# Side-chain swaps in a minibinder against a DUF2059 protein

The starting design was a 66-residue minibinder with two helices, set against a DUF2059 domain-containing protein from Roseobacteraceae. Its first helix made most of the interface, lying along a helical, methionine-rich surface, while the second added sparser contacts.

Target sequence: MTLKTLVASLILAIGFSHSALAADNQALAKEYVKLPDVQLMMDNMFSPEGMAAQVAATLPPGVTVTEDQLQRIGVVMSGAMQSLRPKLEQQMIDSSADLFSAEELSALIDFYGSEHGSAIMGKMQPFMQQTMGALSADMQRVTLQVTPELAKILQETN

Starting binder: SFRKAFQQYLSVFFSVRGVIDDVLERVFKEFAEKNGEEGEKILKKFRKQRKVQEAEYAIIWSLFSS

Here is the predicted structure of the unmutated complex.
Amino acid sequence: MTLKTLVASLILAIGFSHSALAADNQALAKEYVKLPDVQLMMDNMFSPEGMAAQVAATLPPGVTVTEDQLQRIGVVMSGAMQSLRPKLEQQMIDSSADLFSAEELSALIDFYGSEHGSAIMGKMQPFMQQTMGALSADMQRVTLQVTPELAKILQETN
Amino acid sequence: SFRKAFQQYLSVFFSVRGVIDDVLERVFKEFAEKNGEEGEKILKKFRKQRKVQEAEYAIIWSLFSS
Repeated sequence: MTLKTLVASLILAIGFSHSALAADNQALAKEYVKLPDVQLMMDNMFSPEGMAAQVAATLPPGVTVTEDQLQRIGVVMSGAMQSLRPKLEQQMIDSSADLFSAEELSALIDFYGSEHGSAIMGKMQPFMQQTMGALSADMQRVTLQVTPELAKILQETN
Repeated sequence: SFRKAFQQYLSVFFSVRGVIDDVLERVFKEFAEKNGEEGEKILKKFRKQRKVQEAEYAIIWSLFSS
């Protein structure tokens, strides 16, 4: 199962229960996605600097790049991803409208539009980095332990 | 409310990361086709790393989606 398939499967399973409120929820979801700190998160993620950091994090051992090469890769990736950003934003709107109630969307807008909510939204990326950084070795160990067992099960003749 | 906003952050992050991973896999696959055994070693390392990272992201998603 790919990461894209996993995310899509989970969204579809949850979104089924909220389809009846789609019109009002579409407007609320759009207001939420357009909050300044949500847009800043998107700006940073799609920036040349954000793209360069992500590429650097995915390079395997033995592949090295200079700082100039990374900056140039970031510019190329940022430029290529520009056409995808509006599609991703629309998917955020559609998924939020399907997954969240109008009351939940209004609460998200009210809180994450406030001073403290805006500060918390801006900390989601470093929160993820710290939490996953602290657990990465343990998660890798579990993954490596189960991979051969899952591969054996999936190769069994039906 | 934090969980719902974090789930959306994760969805965008995984979508962007998926594109980056697909691009890099094609780059390393072409490199392997042109550079024999050394290129194949790098492609194998990339694919192993990608598999581990995808499993880690699935665990993270499960923890914040339930």

Binder F6, Y9, V12 and V16 sat among the target's methionines, flanked by a salt bridge from K4 to target E104 and a hydrogen bond from R17 to target Q54. All structures and binding outcomes here were computed, not measured.

## Q8L

Binder Q8, in the first helix, lay against target Y32 and hydrogen-bonded to S96. Swapping it for leucine left predicted binding about the same, so the starting design remained the current lead. Leucine kept Y32 and reached target V38 and M92, perhaps repaying the lost bond with hydrophobic contact.

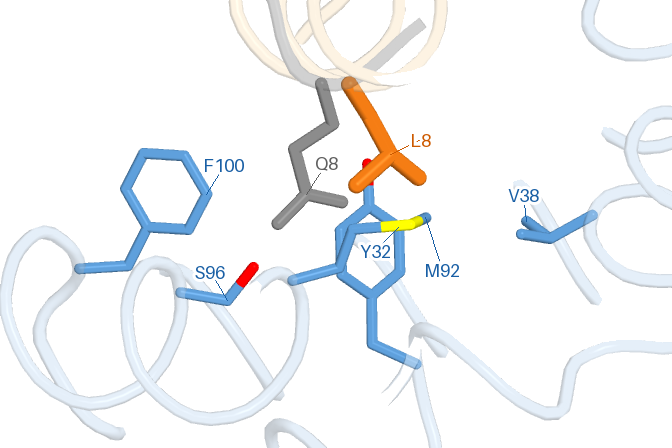
Q8L, with the old side chain gray, the new one orange, and target Y32, V38, M92 and S96 blue. These views use one predicted model apiece and draw its polar contacts as dashes; the text goes by what most predictions agree on, which may be fewer bonds.

## Y9L and F28L

In the binder's first helix, Y9 nestled among target M41, M45, M124, Q125 and M128, while F28 met P60 and V63. The double leucine mutant was predicted to bind worse. It could not be placed reliably; lost aromatic bulk was a plausible cause, at either position.

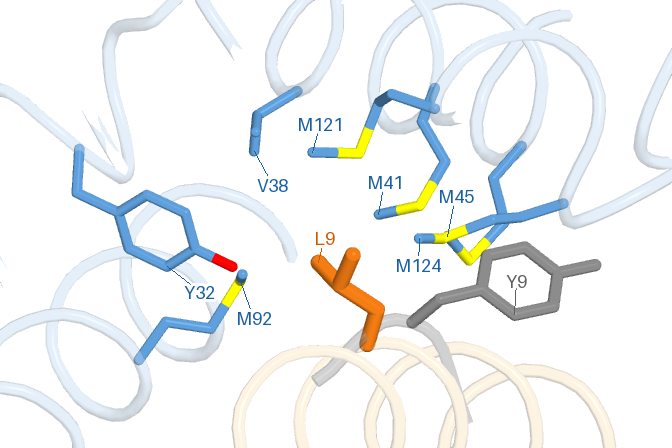
Y9L amid target M41, M45 and M124.

## I20A and Y57R

Binder I20 touched target Q54 and V55, whereas Y57, in the second helix, had no consistent partner. With alanine and arginine in their places, the design was less likely to bind, by the model. No dependable binding arrangement emerged, and the effects of lost packing and added charge could not be separated.

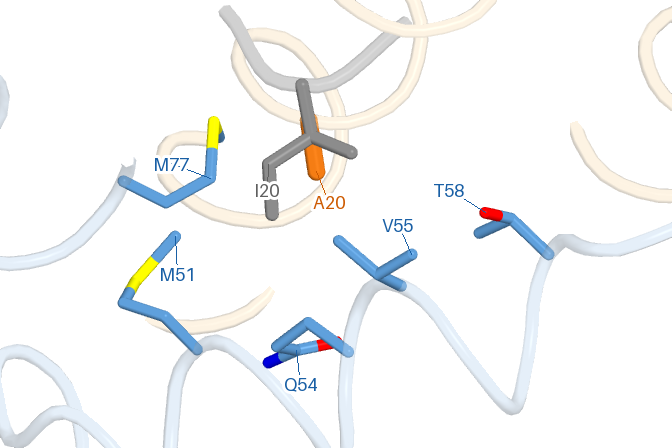
I20A beside target Q54, V55 and T58.

## F46A

The binder's F46, in the second helix, rested on target loop residue P60. Cutting it to alanine made little difference to the modelled interface. Alanine still reached P60, suggesting the ring was dispensable there.

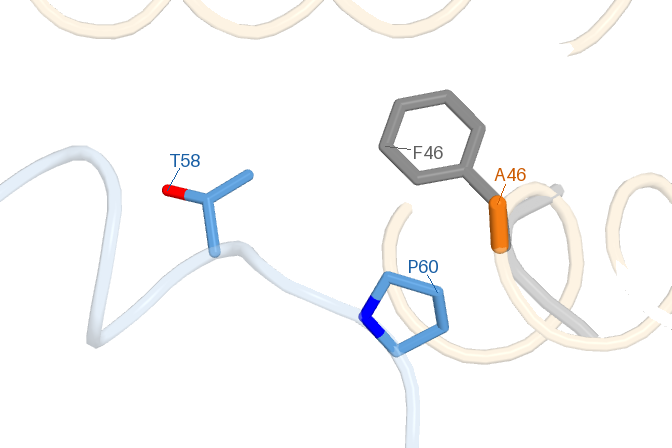
Binder swap F46A near target T58 and P60.

## I59V

Farther along that helix, binder I59 only grazed target M139. The valine mutant was about as likely to bind, by the model. It settled against M139, apparently too small a gain to matter.

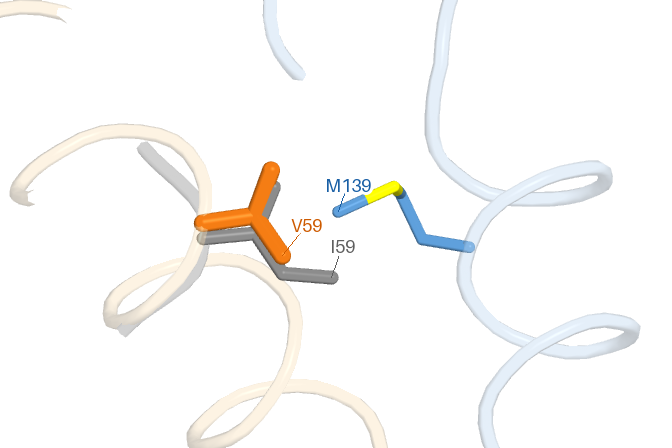
I59V next to target M139.

## D21A

Binder D21, in the first helix, had only glancing contact with target T58. With alanine there, the modelled interface improved, and this mutant became the current lead. A21 hardly touched T58 either, but binder I20 replaced R17 against that threonine, and K4 reached target L108. Alanine's preference for helices may have helped; its own contacts did not explain the gain.

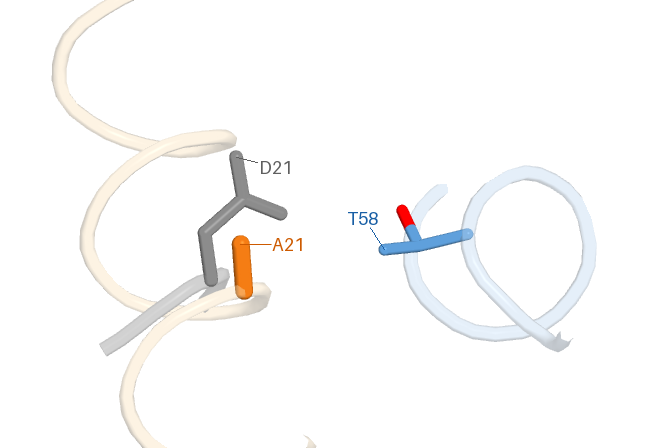
D21A near target T58.

## V12I

Binder V12 sat among target M42, M45 and M92. Enlarging it to isoleucine left predicted binding essentially level. Its partners stayed the same, the flexible methionines presumably accommodating the extra carbon.

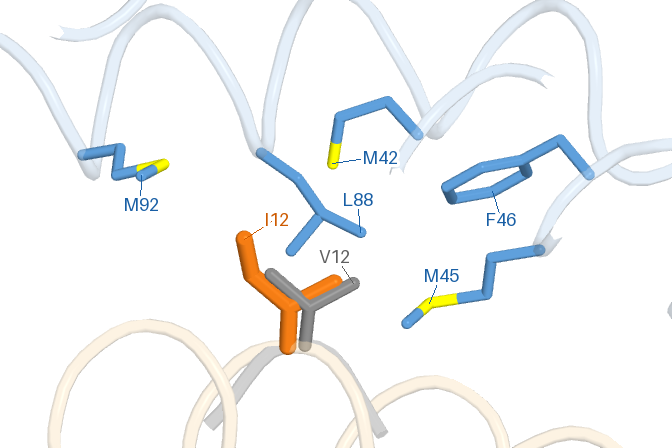
V12I among target M42, M45 and M92.

## F6W and Y57V

Binder F6 lay on target M124, F127 and M128, and Y57 now touched M132. When they became tryptophan and valine, the modelled interface deteriorated. W6 kept those partners, but V57 lost steady contact and binder F2 left target I120 and M124. Either crowding by tryptophan or removal of the tyrosine could have been responsible.

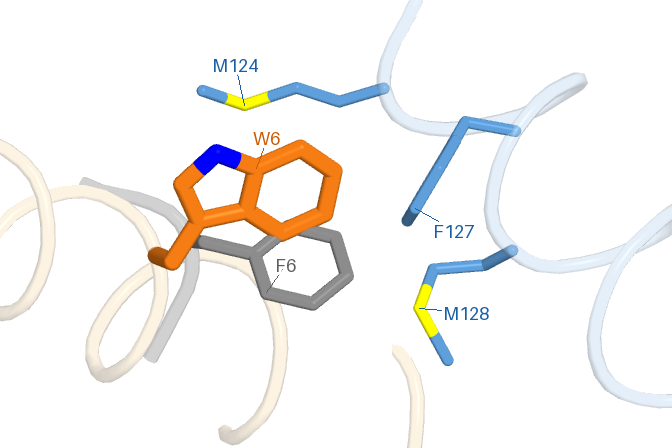
F6W against target M124, F127 and M128.

## K4R

Binder K4 touched target F100 and L108 and formed a salt bridge with E104. Arginine was predicted to bind about equally well. It lost L108 but retained F100 and the salt bridge, consistent with either cation serving here.

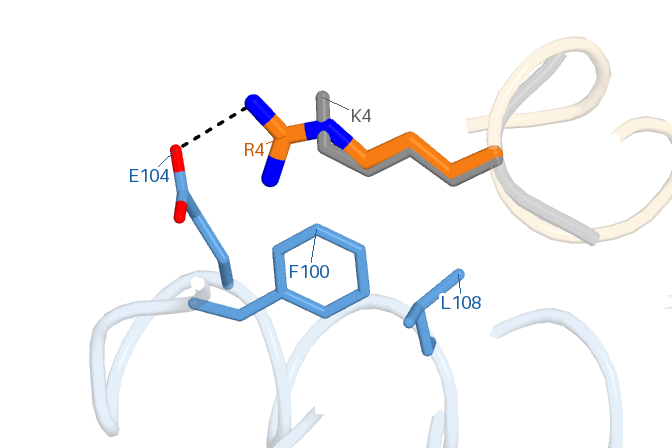
K4R with target F100, E104 and L108.

## A5G

Early in the first helix, binder A5 pressed against target Y112. The glycine mutant was predicted to bind better, and A5G joined D21A in the current lead. G5 only brushed target Y32, L108, Y112 and M124, while binder Y9 gained a hydrogen bond to target Q125 and F13 reached M45. Removing the methyl may have let the helix seat better, outweighing glycine's usual cost to helix stability.

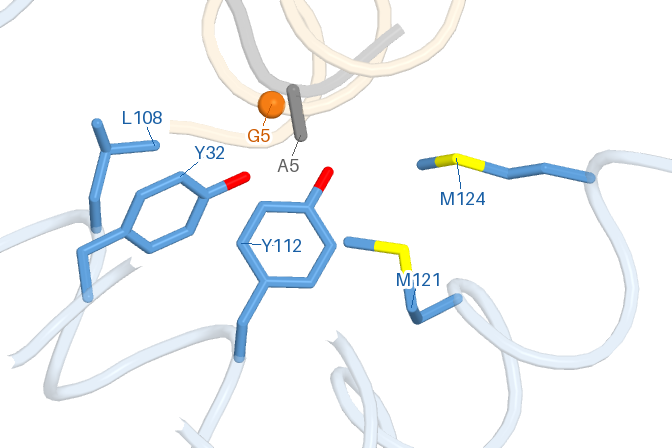
A5G surrounded by target Y32, L108, Y112 and M124.

## Y9W

Binder Y9 now combined its bond to target Q125 with packing against M41, M45, M124 and M128. Tryptophan made binding less likely, by the model. The larger ring hydrogen-bonded to target Y32 and reached V33, V38, M92 and M121, but gave up M45, Q125 and M128; binder K4 also lost its salt bridge. Fitting the indole probably disturbed the surrounding interface.

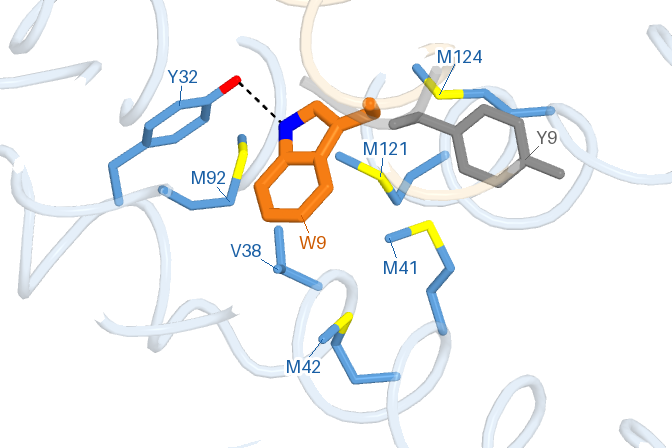
Y9W among target Y32, V38, M41 and M124.

## V52F

Binder V52, in the second helix, touched target Q140. Phenylalanine brought no appreciable change in predicted binding. The ring added target T143 and L144, so extra packing in this region seemed to count for little.

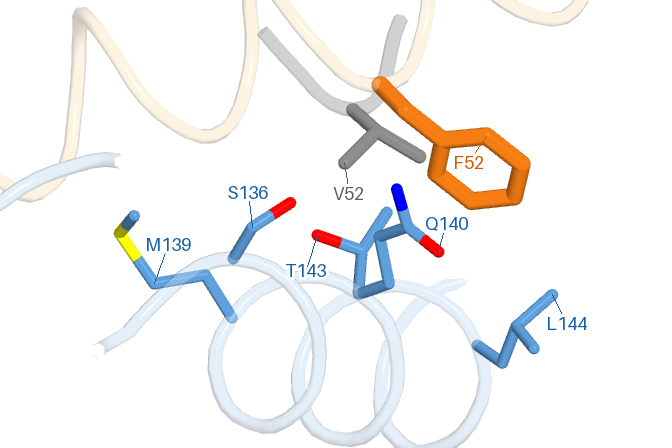
V52F alongside target Q140, T143 and L144.

## Q8L and S15F

Binder Q8 still touched target Y32 and bonded to S96, while S15, two turns along, met L88. With leucine and phenylalanine installed, the modelled interface improved, and both swaps entered the current lead. L8 contacted target Y32, V38 and M92, and F15 spread across M81, L84 and L88, matching nonpolar side chains to nonpolar surface. The earlier neutral result for Q8L hinted at a role for F15, but S15F was never tested alone and the background had changed.

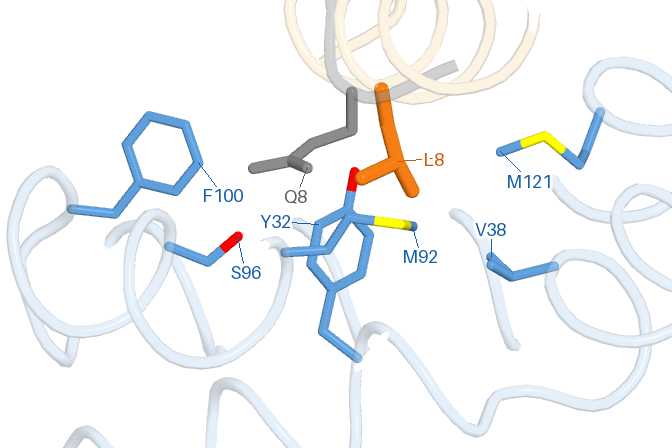
Q8L near target Y32, V38, M92 and S96.

## Y9S

In the current lead, binder Y9 lay among target M41, M45, M124, Q125 and M128. The serine mutant was predicted to bind far worse. Only the M124 contact survived, so the small polar side chain probably left this methionine-lined pocket largely empty.

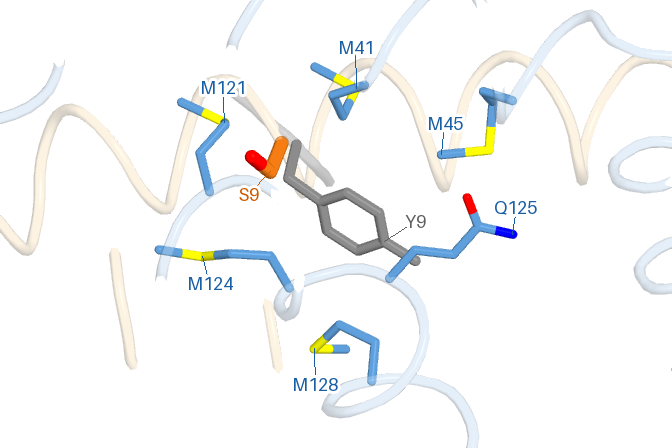
Y9S with target M41, M45, M124, Q125 and M128.

## V12A

Binder V12 by now touched target M41, M42, M45, L88 and M92. Trimming it to alanine left the modelled interface about as good. A12 retained just M42 and M45; together with V12I, this suggested some latitude in aliphatic size.

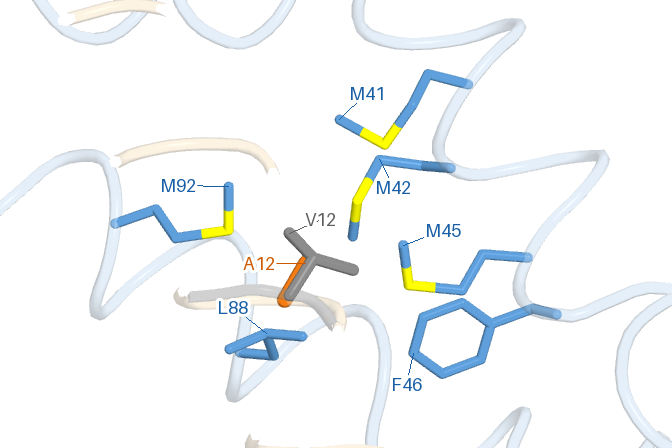
V12A amid target M41, M42, M45, L88 and M92.

## G5L and R17Q

Binder G5 skimmed target Y32, Y112, M121 and M124, while R17 lay against Q54 and hydrogen-bonded to it. On swapping in leucine and glutamine, the modelled interface deteriorated sharply. L5 engaged target F111 and Y112, but binder S1 and F2 lost their backbone hydrogen bonds to Y112, and Q17 scarcely reached Q54. Leucine may have wedged the helix tip away, though the lost arginine could also have contributed.

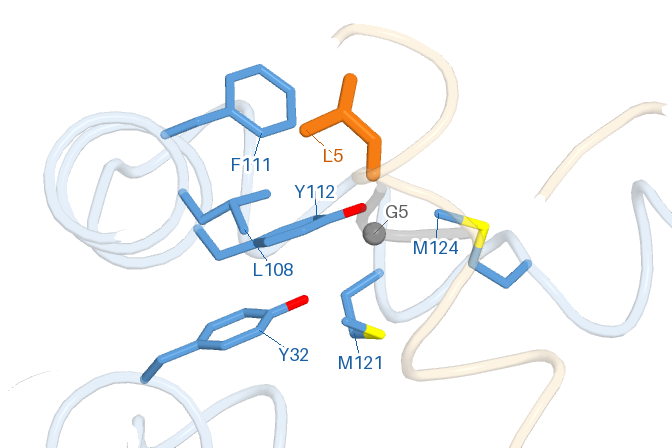
G5L beside target Y32, F111, Y112 and M124.

## V16Y

Midway along the first helix, binder V16 fitted against target M45, F46 and M51. Tyrosine made the design much less likely to bind, by the model. It hydrogen-bonded to the backbone of target M45 and G50 but lost target F46, while binder Y9 lost M45 and V12 lost L88. The ring was probably too bulky to preserve the neighbouring packing.

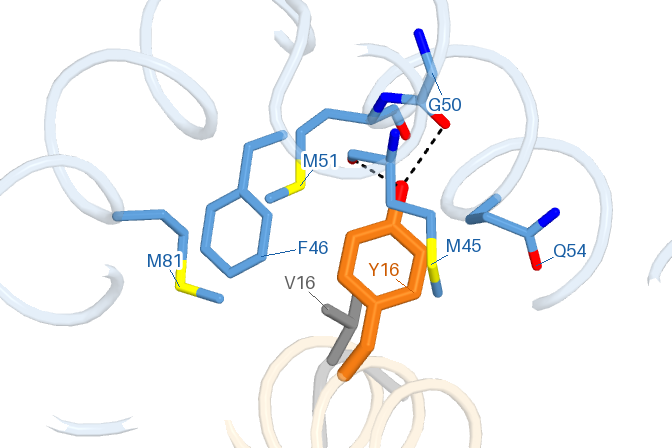
V16Y among target M45, F46, G50 and M51.

## K4R on the later background

Binder K4 again lay on target F100 and L108 and paired with E104. Predicted binding hardly moved with arginine, and the swap was not kept. R4 held the hydrophobic contacts but lost the salt bridge, suggesting that pairing was not essential here.

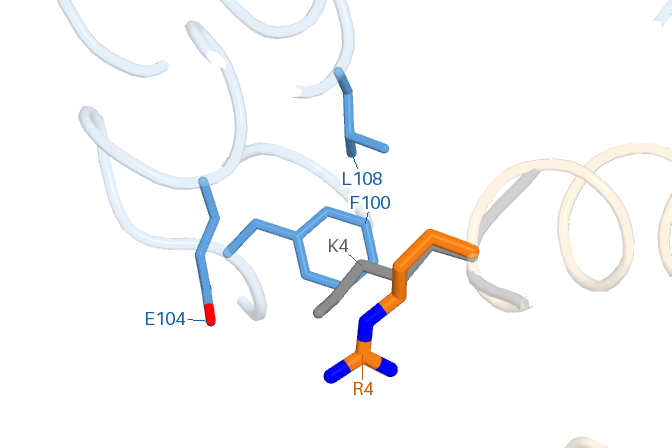
K4R beside target F100, E104 and L108.

## The design with A5G, Q8L, S15F and D21A

The best design carried these four swaps, all in the first helix. It was predicted to bind far better than the start, with a confidently modelled interface.

Final binder: SFRKGFQLYLSVFFFVRGVIADVLERVFKEFAEKNGEEGEKILKKFRKQRKVQEAEYAIIWSLFSS

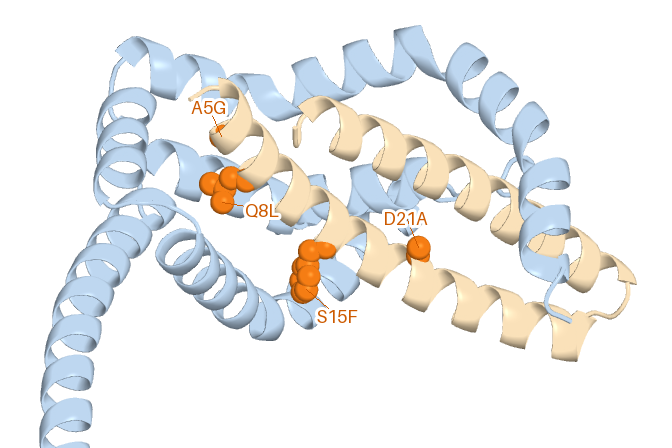
The final complex, with the target pale blue, the binder pale orange and side chains differing from the start as orange spheres.

## What this target wanted from a binder

The predictions favored a closely seated first helix presenting hydrophobic side chains of suitable size to the target's methionines. Binder Y9 was the clearest anchor, preferred over tryptophan and strongly over serine. Position 16 did much better with compact valine than with tyrosine, despite the latter's hydrogen bonds. Binder F2, F6, F13, R17, I20 and F28 also carried the interface, though none was tested alone.

The models also favored glycine at binder position 5, alanine at 21, and leucine at 8 together with phenylalanine at 15. Position 12 accepted alanine, valine or isoleucine, position 4 took either lysine or arginine, and single swaps at 46, 52 and 59 in the second helix changed little.

The predictions argued against emptying or overfilling the pocket around position 9 and against adding bulk at 16. Less certainly, because the swaps came in pairs, they discouraged enlarging positions 5 and 6 or giving up R17, I20, F28 and Y57.